Fitting a nanobody to a DUF1311 domain-containing protein

The surface our nanobody covers is made mostly of helices, with a short loop alongside, and it mixes nonpolar side chains with polar and charged ones. It belongs to our target, a DUF1311 domain-containing protein from Pseudomonadota.

Here is the target: MSKPIRLSFIAFVLYSPFAFAEPLPKSAKEAGARYAQALGAAETCDGLRVGKMAEALKNEFSGNDLKAFNAQAADVYASWQKVKNCSRPLDPNPCRIMIQLSCQSAVSEIGPEGSAIPHLLEIGGH

And here is the starting binder: QVQLAESGGGLVQAGGSLRLSCAASGRTSIIKIMGWFRQAPGKERDFVAGIQVGNGNTYYADSVKGRFTITRDNYKNTLYLQMDSLKPEDTAVYYCKGYLRRSSYAPFDGVWGQGTLVTVSS

The two are predicted to dock like this:
């Protein structure tokens, strides 16, 4: 009696190291947005760094798809740059709270157990 | 497409009270924080009070602690500022601000109301 069914299922599970059954981004634009979310959050949020999977994600695209990736990434990253310098005189408390909420969302969505794409962000220094 | 409309400003004697309202309309589910700011003549716009929509946590500028109370009616999507023990220094145009999260990728946007004038006479 052979057990080939269990081996095939195990092989499929091991082949997908990022997350069991979690979908990859459907488009280059969505991937670009998540890439920039990782960069923006790592620069803005305490205790976060860009994960190795962020570069792996970018390397999946070339040609016109890479152009779409980069265009969307630029737009999202610019949004993070705007809030990185939360004007202290105008909005010291609500700006900090909104950044904290955005950082929490980033960890939940793209952190080590991210619901969208895990490991684009990592917790801690290096 | 979130809109904010302030009301309730007016003239009041020092020591009196006034209640401001800010009605939110449109896509109000993306509002995460609401707050009050004020701008006195010749001054920059200053923070007064804020409230987190989800947990109800509040915070105040030191100059208004104990005199002003921020509340929100989740049912009406309306922000309130109860202003007690008013002083001439509280004279300003009061603005409502909403802090919006339109997408999970980007952090937030801000939206302002038109302002309502509060004048506190001696």

Residues are numbered sequentially along each chain, without an antibody numbering scheme. Every structure and every effect on binding comes from a computer prediction, and nothing is measured.

At the start, the binder's CDR3 loop makes most of the contacts, lying across target residues that include W80, V83 and M98. CDR1, CDR2 and the framework add contacts around the target's D91, P94 and I97. We make each change on the best design so far, which I'll call the working design.

We begin with S104->T in the binder's CDR3, and predicted affinity roughly matches that of the working design. Serine has a backbone hydrogen bond to the target's Q37, while threonine only grazes R34, Q37 and E109. That bond seems to matter little, and with nothing gained we keep serine.

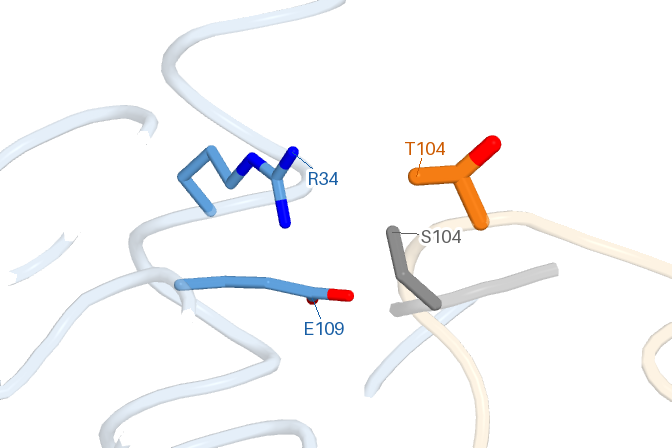
Here is S104->T near target R34 and E109, with the old side chain gray, the new one orange and the target's residues blue. The close-ups each come from a single predicted structure, whose polar contacts are dashed; the discussion ignores those that don't recur across predictions.

The binder with F108->L, also in CDR3, should bind far less avidly than the working design. The phenylalanine rests against the target's V83, C95 and M98, and with leucine the binder cannot be placed reliably. Both are hydrophobic, so the ring's size and flatness probably matter.

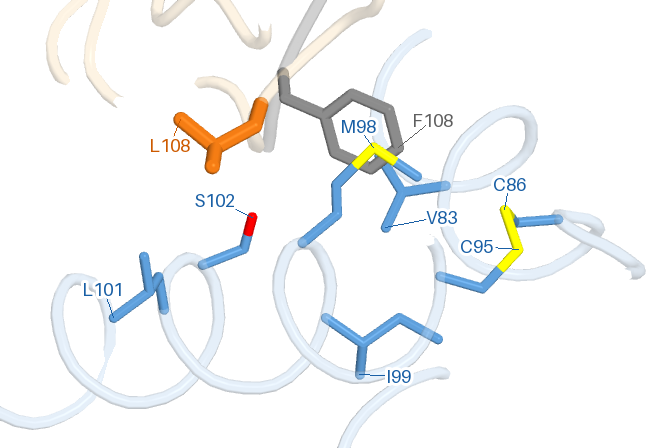
F108->L is shown with target V83, C95 and M98.

Next door, we build P107->F from the working design, and it is predicted to be much the weaker binder. Proline nestles against the target's S79, W80 and V83, with a backbone hydrogen bond to S102. The variant finds no convincing fit, perhaps because phenylalanine is too bulky or the loop needs proline's rigidity.

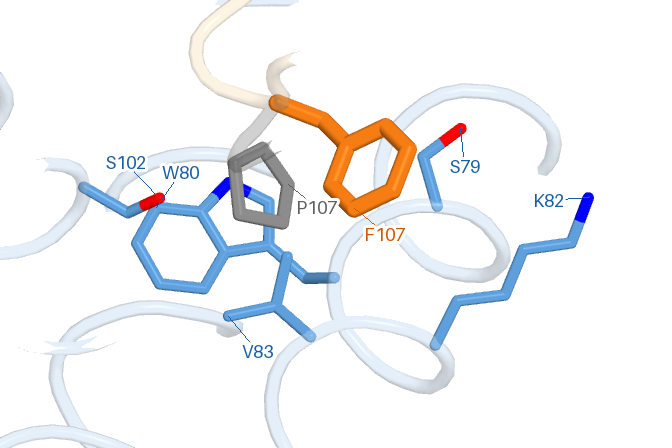
P107->F appears beside target S79, W80 and V83.

With Y99->P, earlier in CDR3, computed binding goes down. Tyrosine hydrogen bonds to the target's D91 and lies against D91, P94 and M98. Proline has neither its reach nor its hydroxyl, which may be why the binder's position becomes uncertain.

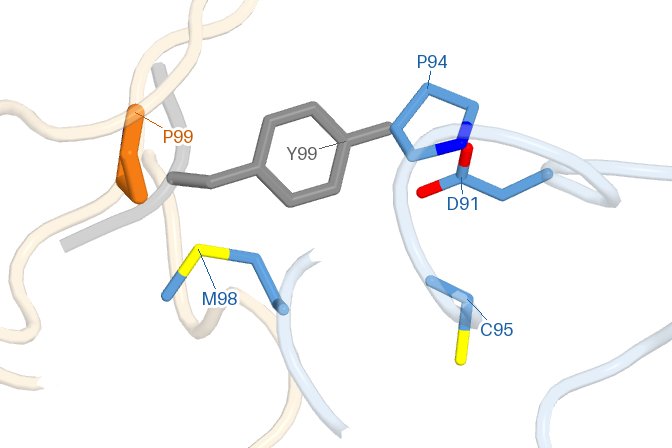
Y99->P is laid onto the earlier design's pose, near target D91, P94 and M98.

Were the binder to take on Y99->S, we would expect a large loss of binding. No dependable complex emerges. Serine keeps a hydroxyl, but it is presumably too short to replace the ring against the target's P94 and M98.

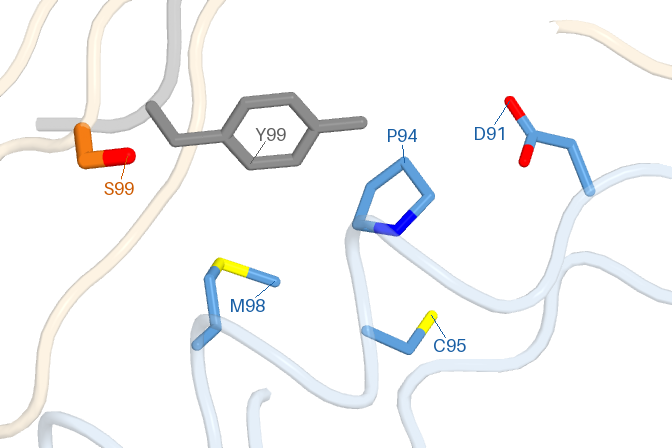
Y99->S is drawn with target D91, P94 and M98.

Now we put K32->L into CDR1, and modelled affinity is about level with the working design. Either side chain leans on the target's M98, so the charge appears dispensable. Elsewhere, the binder's R101 loses its hydrogen bond to the target's S105. Lysine stays.

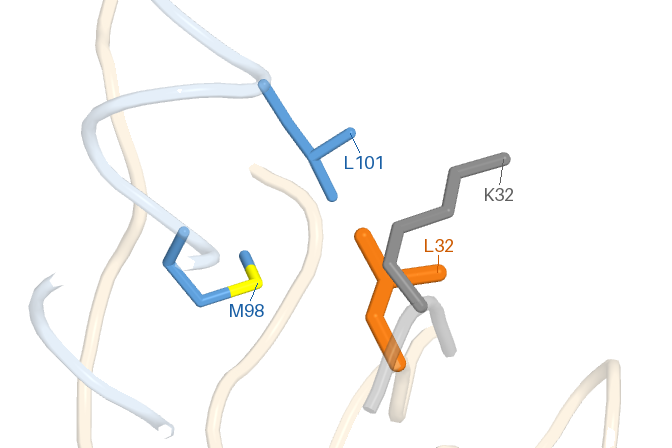
This view shows K32->L by target M98 and L101.

The binder with R101->S in CDR3 should bind about as avidly as the working design. Serine gives up the hydrogen bond to the target's S105 and makes no lasting contact of its own. Again that bond looks expendable, and we carry on with the starting sequence.

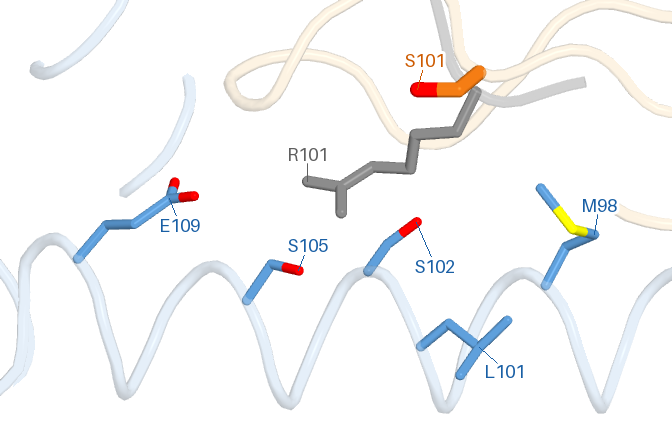
R101->S is pictured with target S105 and E109.

The Y99->M variant, built from the working design, comes out as the weaker binder in the prediction. Tyrosine's contacts with the target's D91, P94 and M98 give way to an unsettled complex. A flexible, nonpolar chain apparently cannot stand in for a rigid ring with a polar tip.

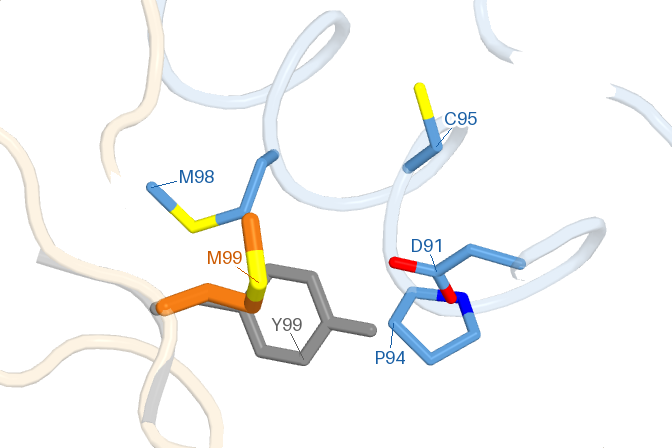
Y99->M is overlaid on the earlier design's pose, beside target D91, P94 and M98.

What happens with Y99->L is that predicted binding falls. Leucine offers hydrophobic bulk but no side-chain hydrogen bond for the target's D91. That may contribute, though the new arrangement is too uncertain for us to read its contacts.

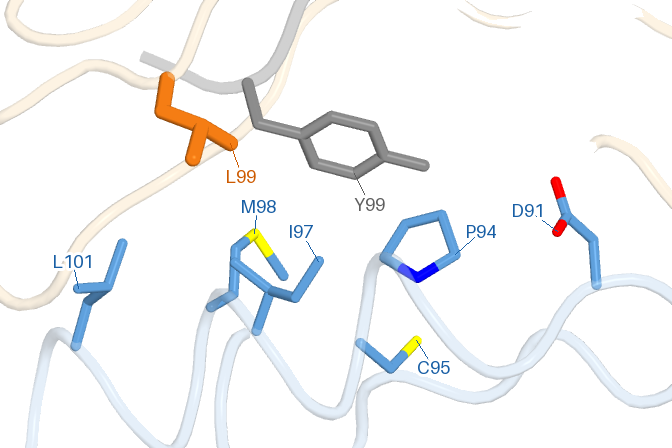
Y99->L sits among target D91, P94, I97 and M98.

Give the binder L100->F in CDR3, and the expected result is a large improvement in binding. Neither residue touches the target consistently, so direct contact doesn't explain it. Elsewhere, the binder's F37 gains packing against the target's I97, its S104 gains a backbone hydrogen bond to R34, and its D109 gains a salt bridge with K82. Hydrogen bonds from binder R101 to target S105 and from binder Y105 to target W80 disappear.

The larger ring may reshape the loop and shift how the binder sits. This becomes our working design.

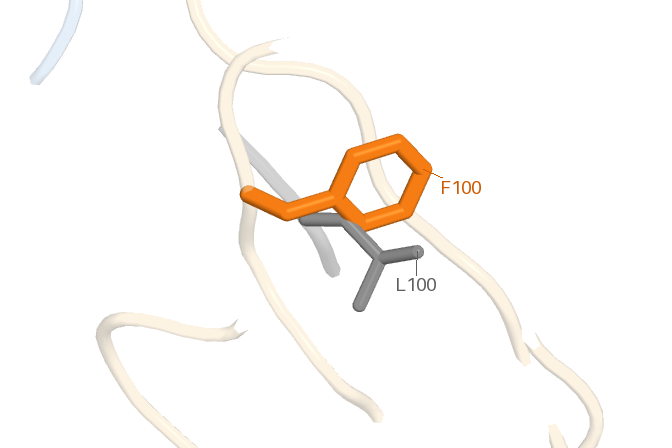
L100->F is shown alone, with no target residue close enough to draw.

On this background we repeat F108->L, and computed affinity drops sharply relative to the working design. The phenylalanine now lies against the target's L101, with a backbone hydrogen bond to S102. Leucine again leaves the binder without a clear seat, suggesting that the ring matters in both settings.

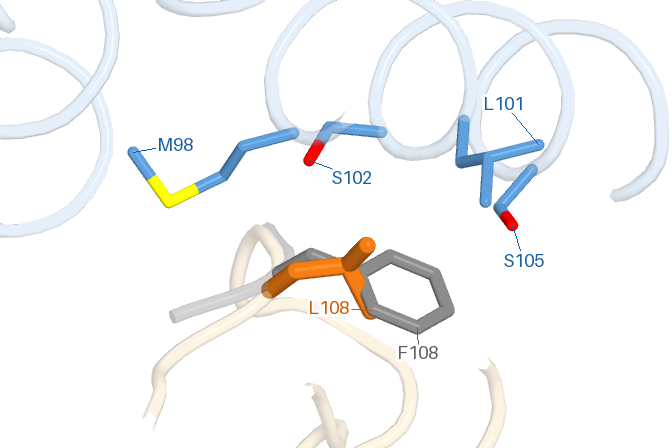
F108->L is seen with target M98, L101 and S102.

The binder with Y99->W should hold the target less avidly than the working design. Tyrosine now covers the target's I97, M98 and L101, whereas tryptophan keeps I97 and M98 but loses L101. The bigger ring seems to fit this nonpolar patch less well.

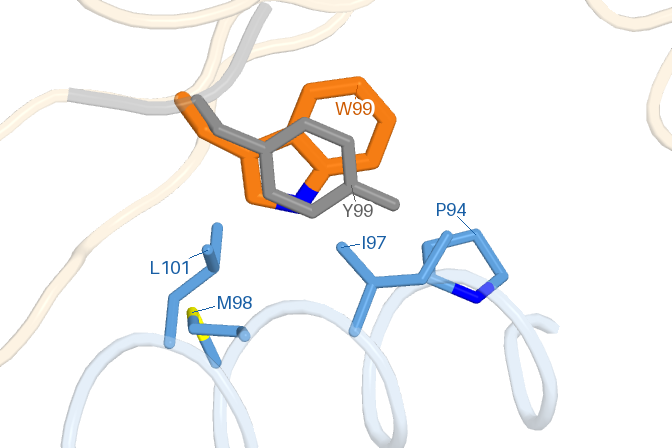
Y99->W faces target I97, M98 and L101.

We make D109->N in the working design's CDR3, and it is modelled as a far weaker binder. Aspartate forms a salt bridge with the target's K82, while asparagine merely brushes M98. The two are similar in size, so the lost negative charge is the likely cause.

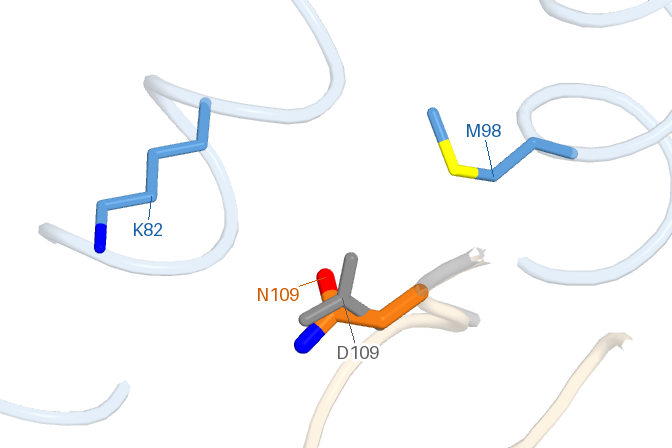
D109->N is displayed with target K82 and M98.

With P107->D, predicted binding goes down steeply. Proline still sits against the target's S79, W80 and V83, and the variant has no trustworthy placement. Burying a charge on that largely nonpolar surface is probably costly, and the loop also loses proline's constraint.

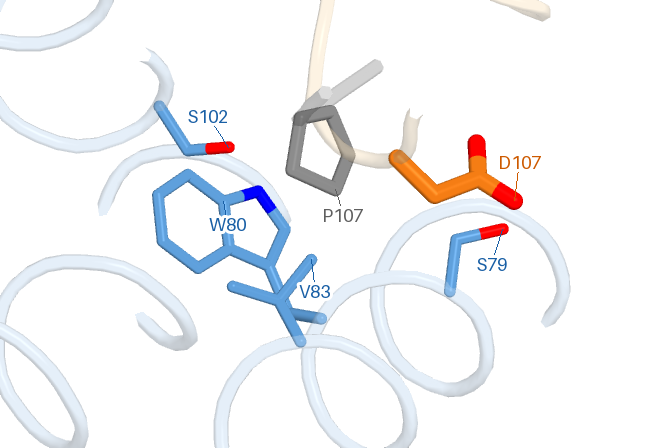
P107->D lies next to target S79, W80 and V83.

Were the binder to adopt Y105->F in CDR3, the predicted result would be an improvement in binding. Tyrosine contacts the target's A33, R34 and V76, and phenylalanine trades V76 for E30 while keeping the others. Without the hydroxyl, the ring may settle more comfortably along that helix. We carry this change forward alongside L100->F.

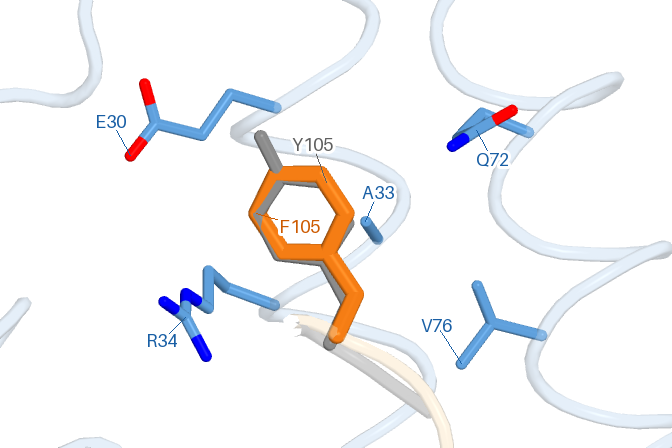
Y105->F is shown against target E30, A33, R34 and V76.

We put Y99->R on the binder, and modelled affinity is greatly decreased relative to the working design. Here tyrosine hydrogen bonds to the backbone of the target's P94 and presses on I97, M98 and L101. Arginine yields no well-defined complex, plausibly because its charge is ill suited to those hydrophobic neighbours.

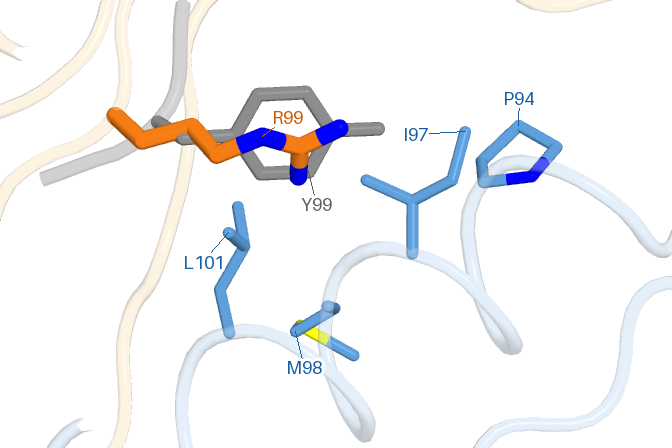
Y99->R appears with target P94, I97, M98 and L101.

The binder with F108->Y should bind less avidly than the working design. Both rings meet the target's L101, and the backbone hydrogen bond to S102 survives, so local contacts don't explain the loss. Farther away, the binder's framework R45 loses a backbone hydrogen bond with the target's L90 and a salt bridge with D91. The added hydroxyl may nudge the whole binder.

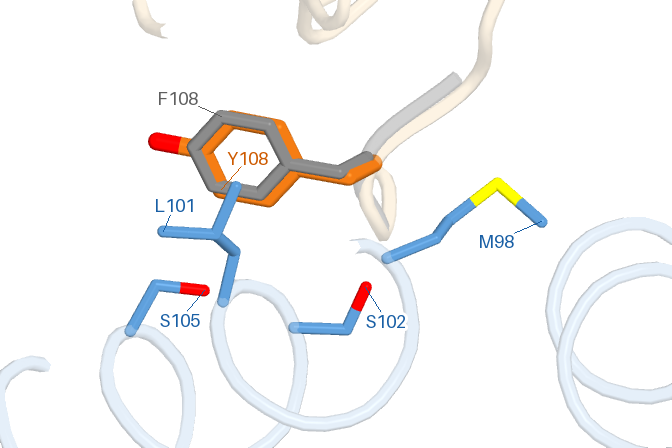
F108->Y is drawn beside target L101 and S102.

So the best design carries L100->F and Y105->F. It is predicted to bind far better than the starting design, with moderate confidence in the modelled interface.

Here is its sequence: QVQLAESGGGLVQAGGSLRLSCAASGRTSIIKIMGWFRQAPGKERDFVAGIQVGNGNTYYADSVKGRFTITRDNYKNTLYLQMDSLKPEDTAVYYCKGYFRRSSFAPFDGVWGQGTLVTVSS

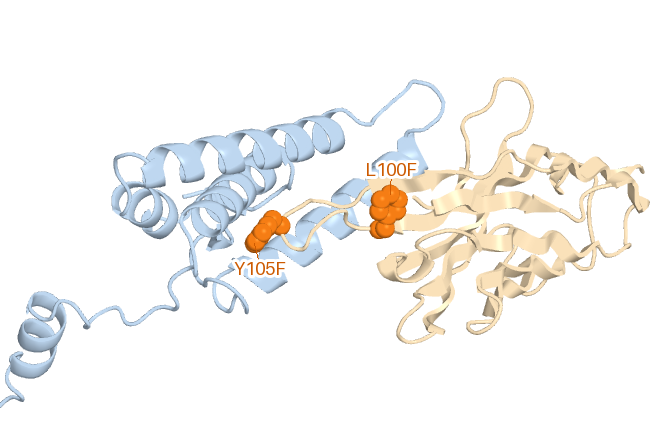
The whole final complex shows the target in pale blue and the binder in pale orange, with the changed side chains F100 and F105 as orange spheres.

What, then, does this target want? The predictions favor a CDR3 rich in rings: tyrosine at 99 against the target's I97, M98 and L101, phenylalanine at 105 along E30, A33 and R34, proline at 107 against S79, W80 and V83, and phenylalanine at 108 on L101. They also favor phenylalanine at binder position 100, apparently for an indirect reason, and aspartate over asparagine at 109, although its salt bridge is not among the final contacts. The binder's framework adds F37, F47 and W112 around the target's P94 and I97, and R45 at D91, but those positions remain untested.

The changes at binder positions 32, 101 and 104 make little predicted difference on the starting design. The things to avoid, by these predictions, are replacing Y99, especially with a small polar or a charged residue, putting bulk or charge at 107, neutralizing D109, and either removing the ring at 108 or adding a hydroxyl to it.